Editing a minibinder against a DUF35 protein

The target is a DUF35 domain-containing protein from Bacillota.

Target sequence: MQKSIIRGYYEDLEQKKLIGKKCRKCGKITFPPTAICEHCGSREIDAFELSGEGELLFVSHSMAPPPNPRFNKIAPYAYGHVRLQEGVFVQGIITGVGIDPESLLEFYQKCPVKVVPDIIEAEGLSILAFKIK

Starting binder: GRREIERILLAFAEGSIDPEEVRRRVSPREIKRFLDDGEFLRKYDRRVIEAAVRLFVELQGDPELFEQ

Modelled complex:
Amino acid sequence: MQKSIIRGYYEDLEQKKLIGKKCRKCGKITFPPTAICEHCGSREIDAFELSGEGELLFVSHSMAPPPNPRFNKIAPYAYGHVRLQEGVFVQGIITGVGIDPESLLEFYQKCPVKVVPDIIEAEGLSILAFKIK
Amino acid sequence: GRREIERILLAFAEGSIDPEEVRRRVSPREIKRFLDDGEFLRKYDRRVIEAAVRLFVELQGDPELFEQ
């Protein structure tokens, strides 16, 4: 029985590899990795290592308790919307920014800013993150 | 559709529904299609943007849900 695509994603992330899928038919990249191309529906898609480098387009944080209790020990945290240099959108935790309203407002006004990949651990699971370059 | 997802996200942002109700009504794949719109940040209220990004980031802490 083959391991699930998403289990593979987390195994790769644990090894510092950010894996999406690239479609042989349309050439576009899908994140998170799927069994079919999200752009054209083709099953002819291959694992593709993403750089994790790109631009942070949006950042914020939530004062509310995290909906996912796995994140309780790492809260508070910032989260963001990133466009990678490969042209794909990804979302992750943003490290290295202040989570207070003044810091976030100042930093948000600077977006887009360059980011590089980071990884944080939450309850034994590797979670995609980004830090400011 | 997109309008329905936007309404659900806004209701979540306003505290009218909880994350479990969002999960029952909107799949992770549907949230991601919303996020993959190149005009996402221009089209939507900041509260909708924040909700979509936050929910998708926090889904990544649950591999079984994220797989959906």

All structures and binding effects here come from computation, not measurement.

Compared with the template (the best design so far), is I49->M positive, negative or null for affinity?

Prediction: Null, most likely. In the binder's helix 4, methionine rests against target F58 just as isoleucine does, so either hydrophobic side chain seems to serve. The template stays.

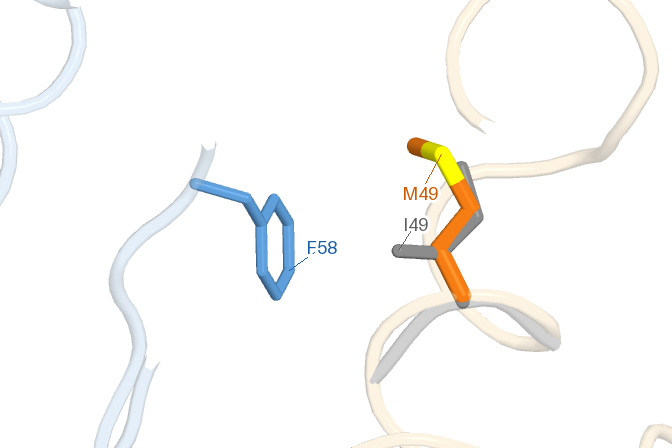
I49->M beside target F58, with the old side chain gray, the new one orange and target residues blue. Each close-up shows one of several predicted models, with close polar atoms joined by dashes; a bond that most other predictions lack is treated as absent in the text.

How does K32->F/D36->P/E67->D affect the bound state?

Prediction: It is strongly destabilised. In helix 3, phenylalanine keeps the lysine's packing on target F31 and P32 but cannot make its hydrogen bonds to the target backbone at F31 and F89. Proline may also strain that helix. A new bond from binder D67 to target S4 evidently does not compensate.

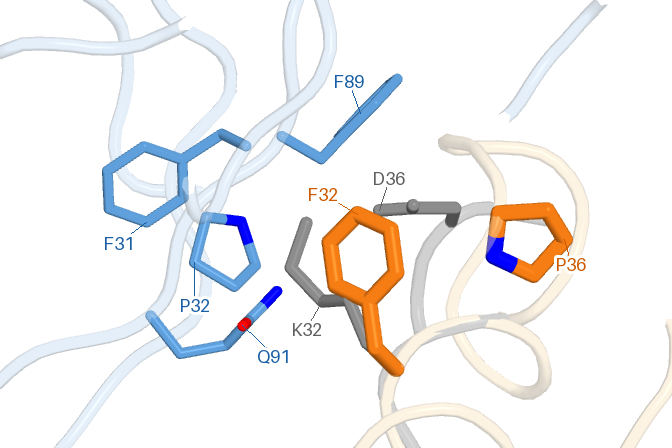
K32->F/D36->P near target F31, P32, F89 and Q91.

Does V53->I/G61->H/F66->Q tend to improve or spoil binding?

Prediction: It seems to do neither. Isoleucine in helix 4 adds target F58, H81 and Q91 to valine's contacts, and histidine trades a backbone bond to target R70 for a bond to Y10. Glutamine in helix 5 gives up most of phenylalanine's hydrophobic packing. Gains and losses may cancel, and none of these edits is kept.

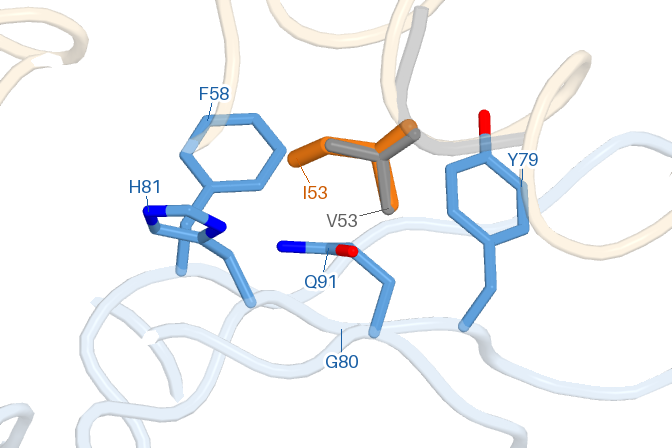
V53->I among target F58, Y79, G80, H81 and Q91.

With R54->Q, would the binder hold the target more firmly?

Prediction: No, about as firmly as before. This helix 4 position loses its hydrogen bonds to target S62 and the P65 backbone but still lies against P67 and Y79. Arginine's charge appears dispensable, though the template is unchanged.

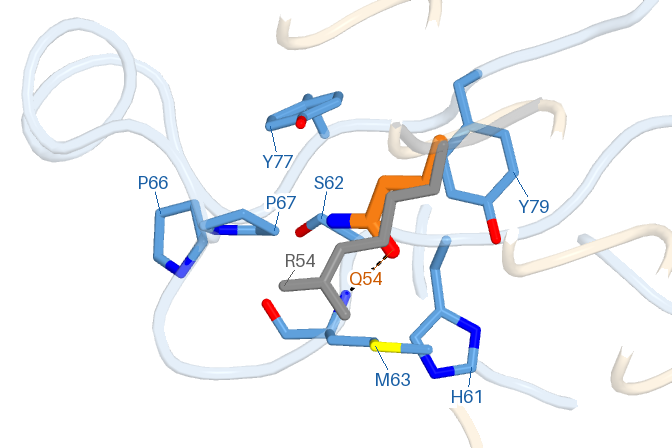
R54->Q near target S62, P67, Y77 and Y79.

Is binding preserved in the R46->E/E50->N/E58->Y/E67->I variant?

Prediction: No, it is greatly reduced, and the binder docks differently. Three edits fall in helix 4, which gives up its contacts from position 46 to target F58 and Y108, from 50 to S60, and from 58 to N68 and Y77. With the whole pose changed, no single edit can be blamed.

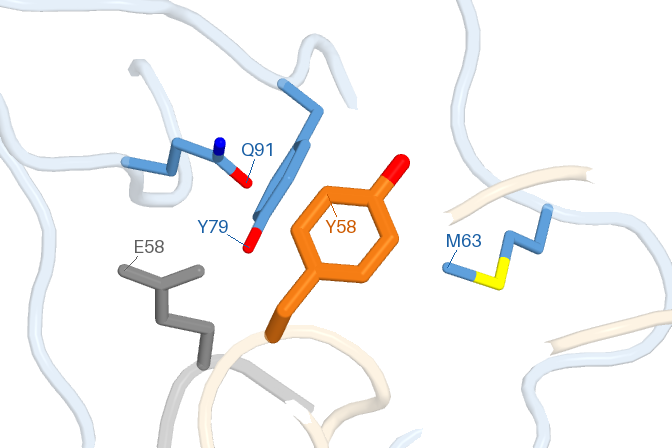
E58->Y near target M63, Y79 and Q91, with the old binder laid onto the new pose.

Good or bad for binding: L35->Q/D36->W/V57->Y/E58->V?

Prediction: Very bad, and no reliable placement of the binder emerges. In the template, binder V57 fits against target Y79, Q91 and G92. Tyrosine may be too bulky there, and valine at 58 cannot hydrogen-bond to target Y77, but both explanations are conjecture.

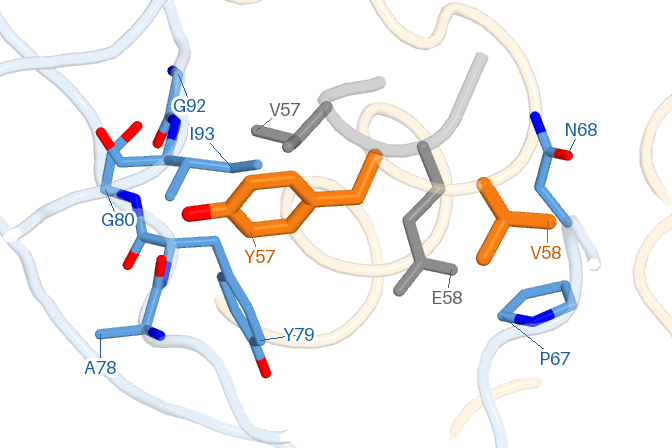
V57->Y/E58->V near target P67, N68, Y79 and G92, with the variant laid onto the earlier pose.

Would you rate K32->M/G38->V/E50->S as positive, negative or null for affinity?

Prediction: Strongly negative, most likely. Methionine loses both of the lysine's bonds to the target backbone, a plausible cost. Serine still bonds to target S60 and adds Y79. Valine gains packing on target L57 and F89, but may distort the binder loop, where neighbouring F40 and L41 lose contacts.

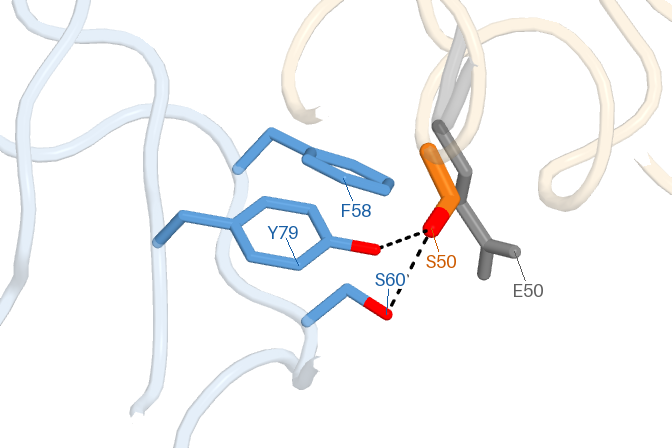
E50->S near target F58, S60 and Y79.

What does I49->L/R54->V/P63->W do to the bound state?

Prediction: It destabilises it greatly. Leucine retains target F58, while valine loses arginine's hydrogen bonds and its contact with target P67. In helix 5, tryptophan spreads over target I6, Y9, Y10 and P32 but leaves L125. Since glutamine at 54 loses the same bonds harmlessly, the bulky tryptophan or the β-branched valine may simply fit poorly.

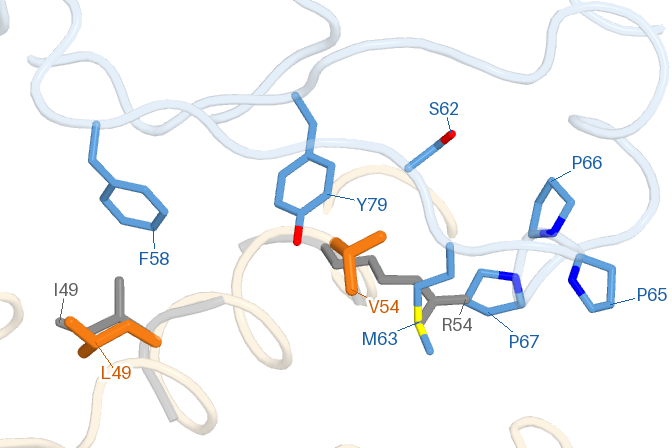
R54->V/I49->L near target F58, S62, M63, P67 and Y79.

Is F66->Y likely to help or hinder binding?

Prediction: Apparently neither. Tyrosine covers the same hydrophobic patch of target I6, Y9, Y10 and P32, and its hydroxyl gains no bond. The starting binder remains the template.

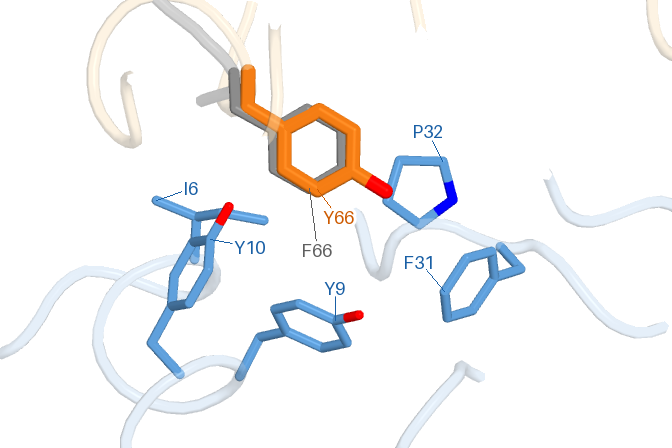
F66->Y against target I6, Y9, Y10, F31 and P32.

Would P28->V/V53->I/F66->L give a firmer hold on the target?

Prediction: Yes, firmer, and this becomes the template. Isoleucine again extends from target Y79 and G80 to F58, H81 and Q91. Leucine keeps hydrophobic contact with target I6 and Y10, which glutamine largely lost. Position 28, in helix 3, has no lasting target contact either way. Fuller packing at 53 may help, but the edits are not tested separately.

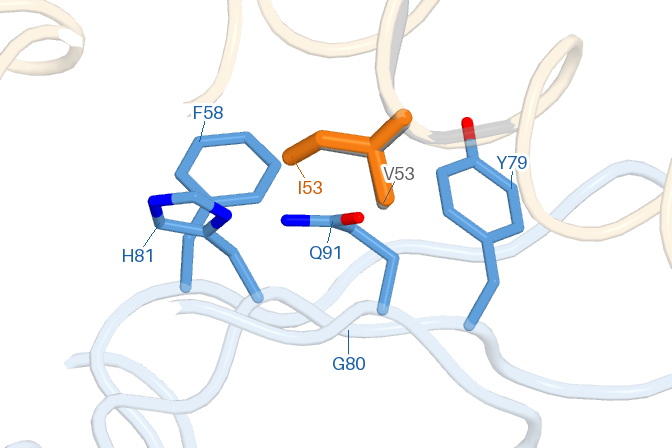
V53->I beside target F58, Y79, G80, H81 and Q91.

Does binding survive V57->T/E58->D/Q60->G/P63->G?

Prediction: It is sharply reduced. Polar threonine only grazes the site valine filled, and the shorter aspartate keeps its hydrogen bonds but loses target F71. The glycines give up bonds to target Y10 and Q91 and packing on L125. Together the edits probably loosen the fit of helices 4 and 5.

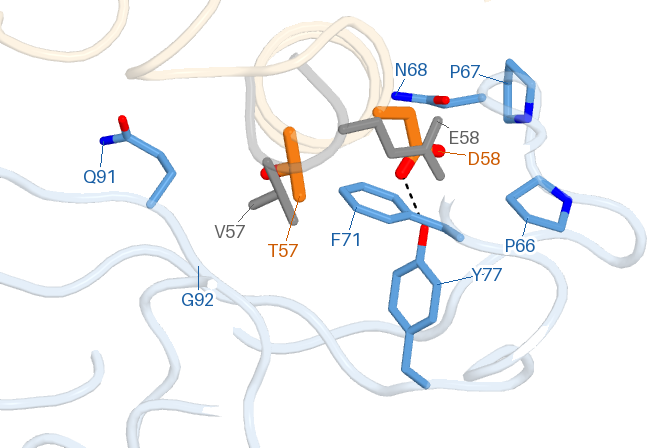
E58->D/V57->T near target P67, N68, F71, Y77, Q91 and G92.

Is F40->L/I49->V/I53->V/L66->F good or bad for binding?

Prediction: Neither, so the template stays. Leucine in the binder loop still meets target H81, and valine at 49 still meets F58. Position 53 loses target H81 while 66 regains P32. Undoing two of the accepted edits costs nothing evident in this combination, suggesting some freedom among hydrophobic side chains.

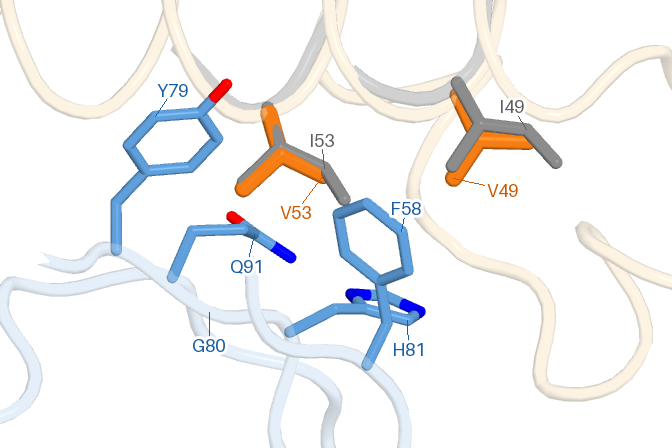
I53->V/I49->V near target F58, Y79, G80, H81 and Q91.

Positive, negative or null for affinity: L35->M?

Prediction: Positive, most likely, and the edit joins the template. Both side chains pack from helix 3 against target Q91, which binder K32 now also touches. Flexible methionine may let the helix settle better, though the contacts say little about why.

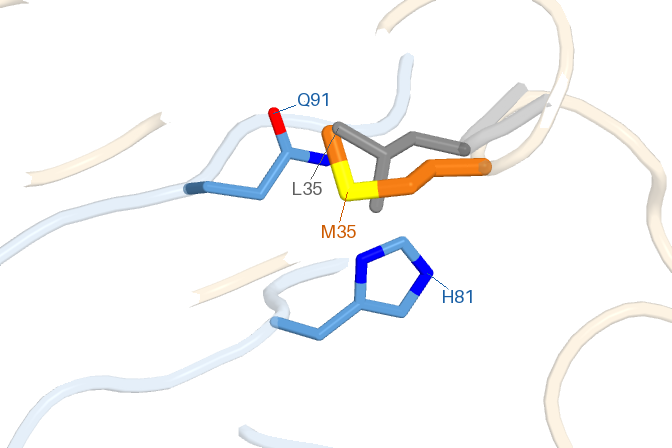
L35->M beside target H81 and Q91.

How would you characterise the impact of I53->Q/V57->P/Q60->H/L66->D on the bound state?

Prediction: It is heavily destabilised, and the pose shifts. Glutamine retains only target Y79, proline loses valine's packing, histidine moves to target M63, P67 and Y79, and aspartate leaves the hydrophobic patch. Proline probably disrupts helix 4, compounding the loss of hydrophobic side chains.

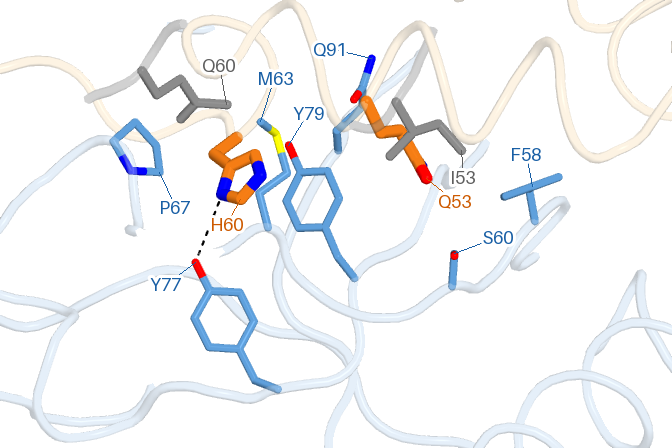
Q60->H/I53->Q near target F58, M63, P67 and Y79, with the old binder laid onto the new pose.

Does P19->A/Q60->L/E67->Q tend to improve or spoil binding?

Prediction: It seems to do neither, and is not kept. Alanine in helix 2 still touches target P67. Leucine loses the bond to target Q91 but keeps the one to Y10, which uses the binder's backbone and needs no polar side chain. Glutamine at 67 adds a bond to target S4.

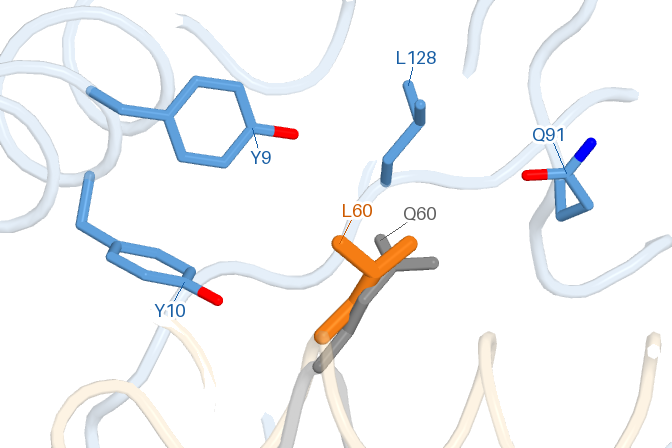
Q60->L near target Y9, Y10, Q91 and L128.

With K32->N/F56->Y/E58->K, would the binder grip more firmly?

Prediction: No, far less firmly. The short asparagine still bonds to the target backbone at F31, but loses F89 and the lysine's packing. Reversing the charge at 58 loses the bond to target Y77 and contact with F71. Tyrosine at 56 keeps target P32 and Q91, so the other two edits are likelier causes.

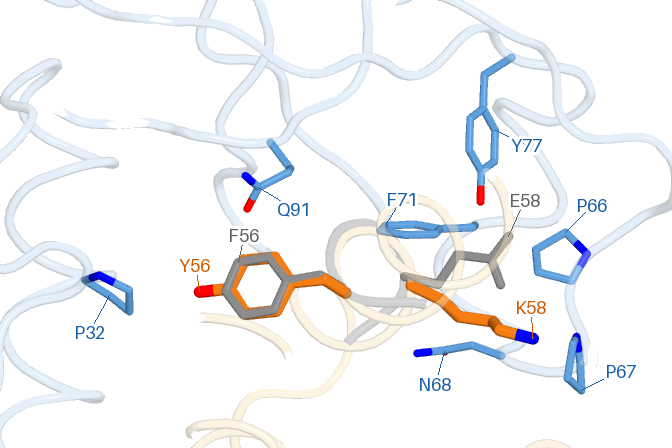
E58->K/F56->Y near target P32, P67, F71, Y77 and Q91.

Is binding preserved in the E4->R/F12->Y/R54->H/L59->I variant?

Prediction: Preserved and improved, making this the template. Where arginine only packed on target S62 and Y79, histidine hydrogen-bonds to S62 and Y77 and also packs on P67 and Y77. Its compact polar ring seems to suit this site. Binder Y12 only brushes target P67, and R4 and I59 make no stable contact, so histidine is the likeliest contributor, though it is not tested alone.

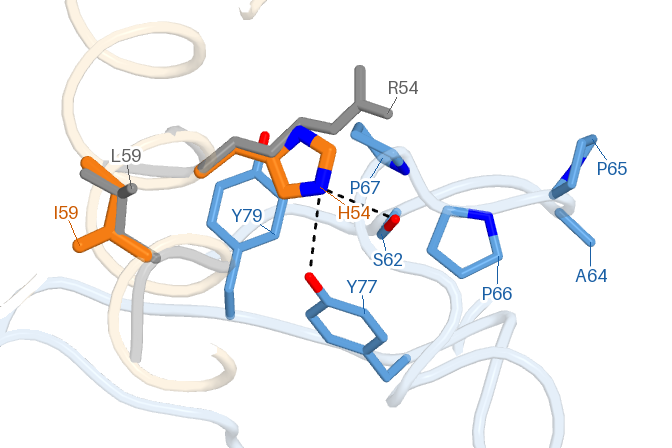
R54->H/L59->I near target S62, P67, Y77 and Y79.

The best design carries E4->R/F12->Y/P28->V/L35->M/V53->I/R54->H/L59->I/F66->L. It is predicted to bind far better than the start, with a confidently modelled interface.

Final binder: GRRRIERILLAYAEGSIDPEEVRRRVSVREIKRFMDDGEFLRKYDRRVIEAAIHLFVEIQGDPELLEQ

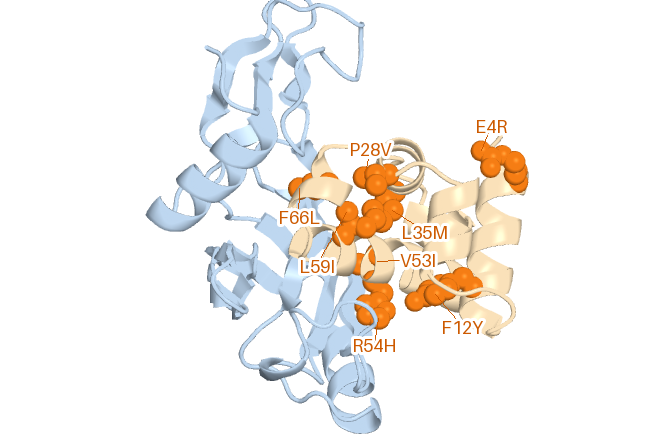
The final complex, target pale blue and binder pale orange, with side chains that differ from the start as orange spheres.

The predictions favor an intact binder helix 4 lying across the target's strands. It needs hydrophobic side chains at 49 and 53 against target F58 and Y79 through H81, and a small nonpolar V57 against Y79, Q91 and G92. Its favored polar residues are E50 for target S60, H54 for S62 and Y77, and E58 for Y77 and the loop around N68. In helix 3, the predictions favor K32 reaching the target backbone at F89, and M35 on Q91. In helix 5, they favor P63 and a hydrophobic residue at 66 beside target Y10.

Binder positions 49 and 66 accept some substitution. Every variant that replaces binder K32, E50, V57, E58 or P63 is predicted to be much worse, although always alongside other edits. Those replacements, and new prolines in helices 3 and 4, are what the predictions suggest avoiding.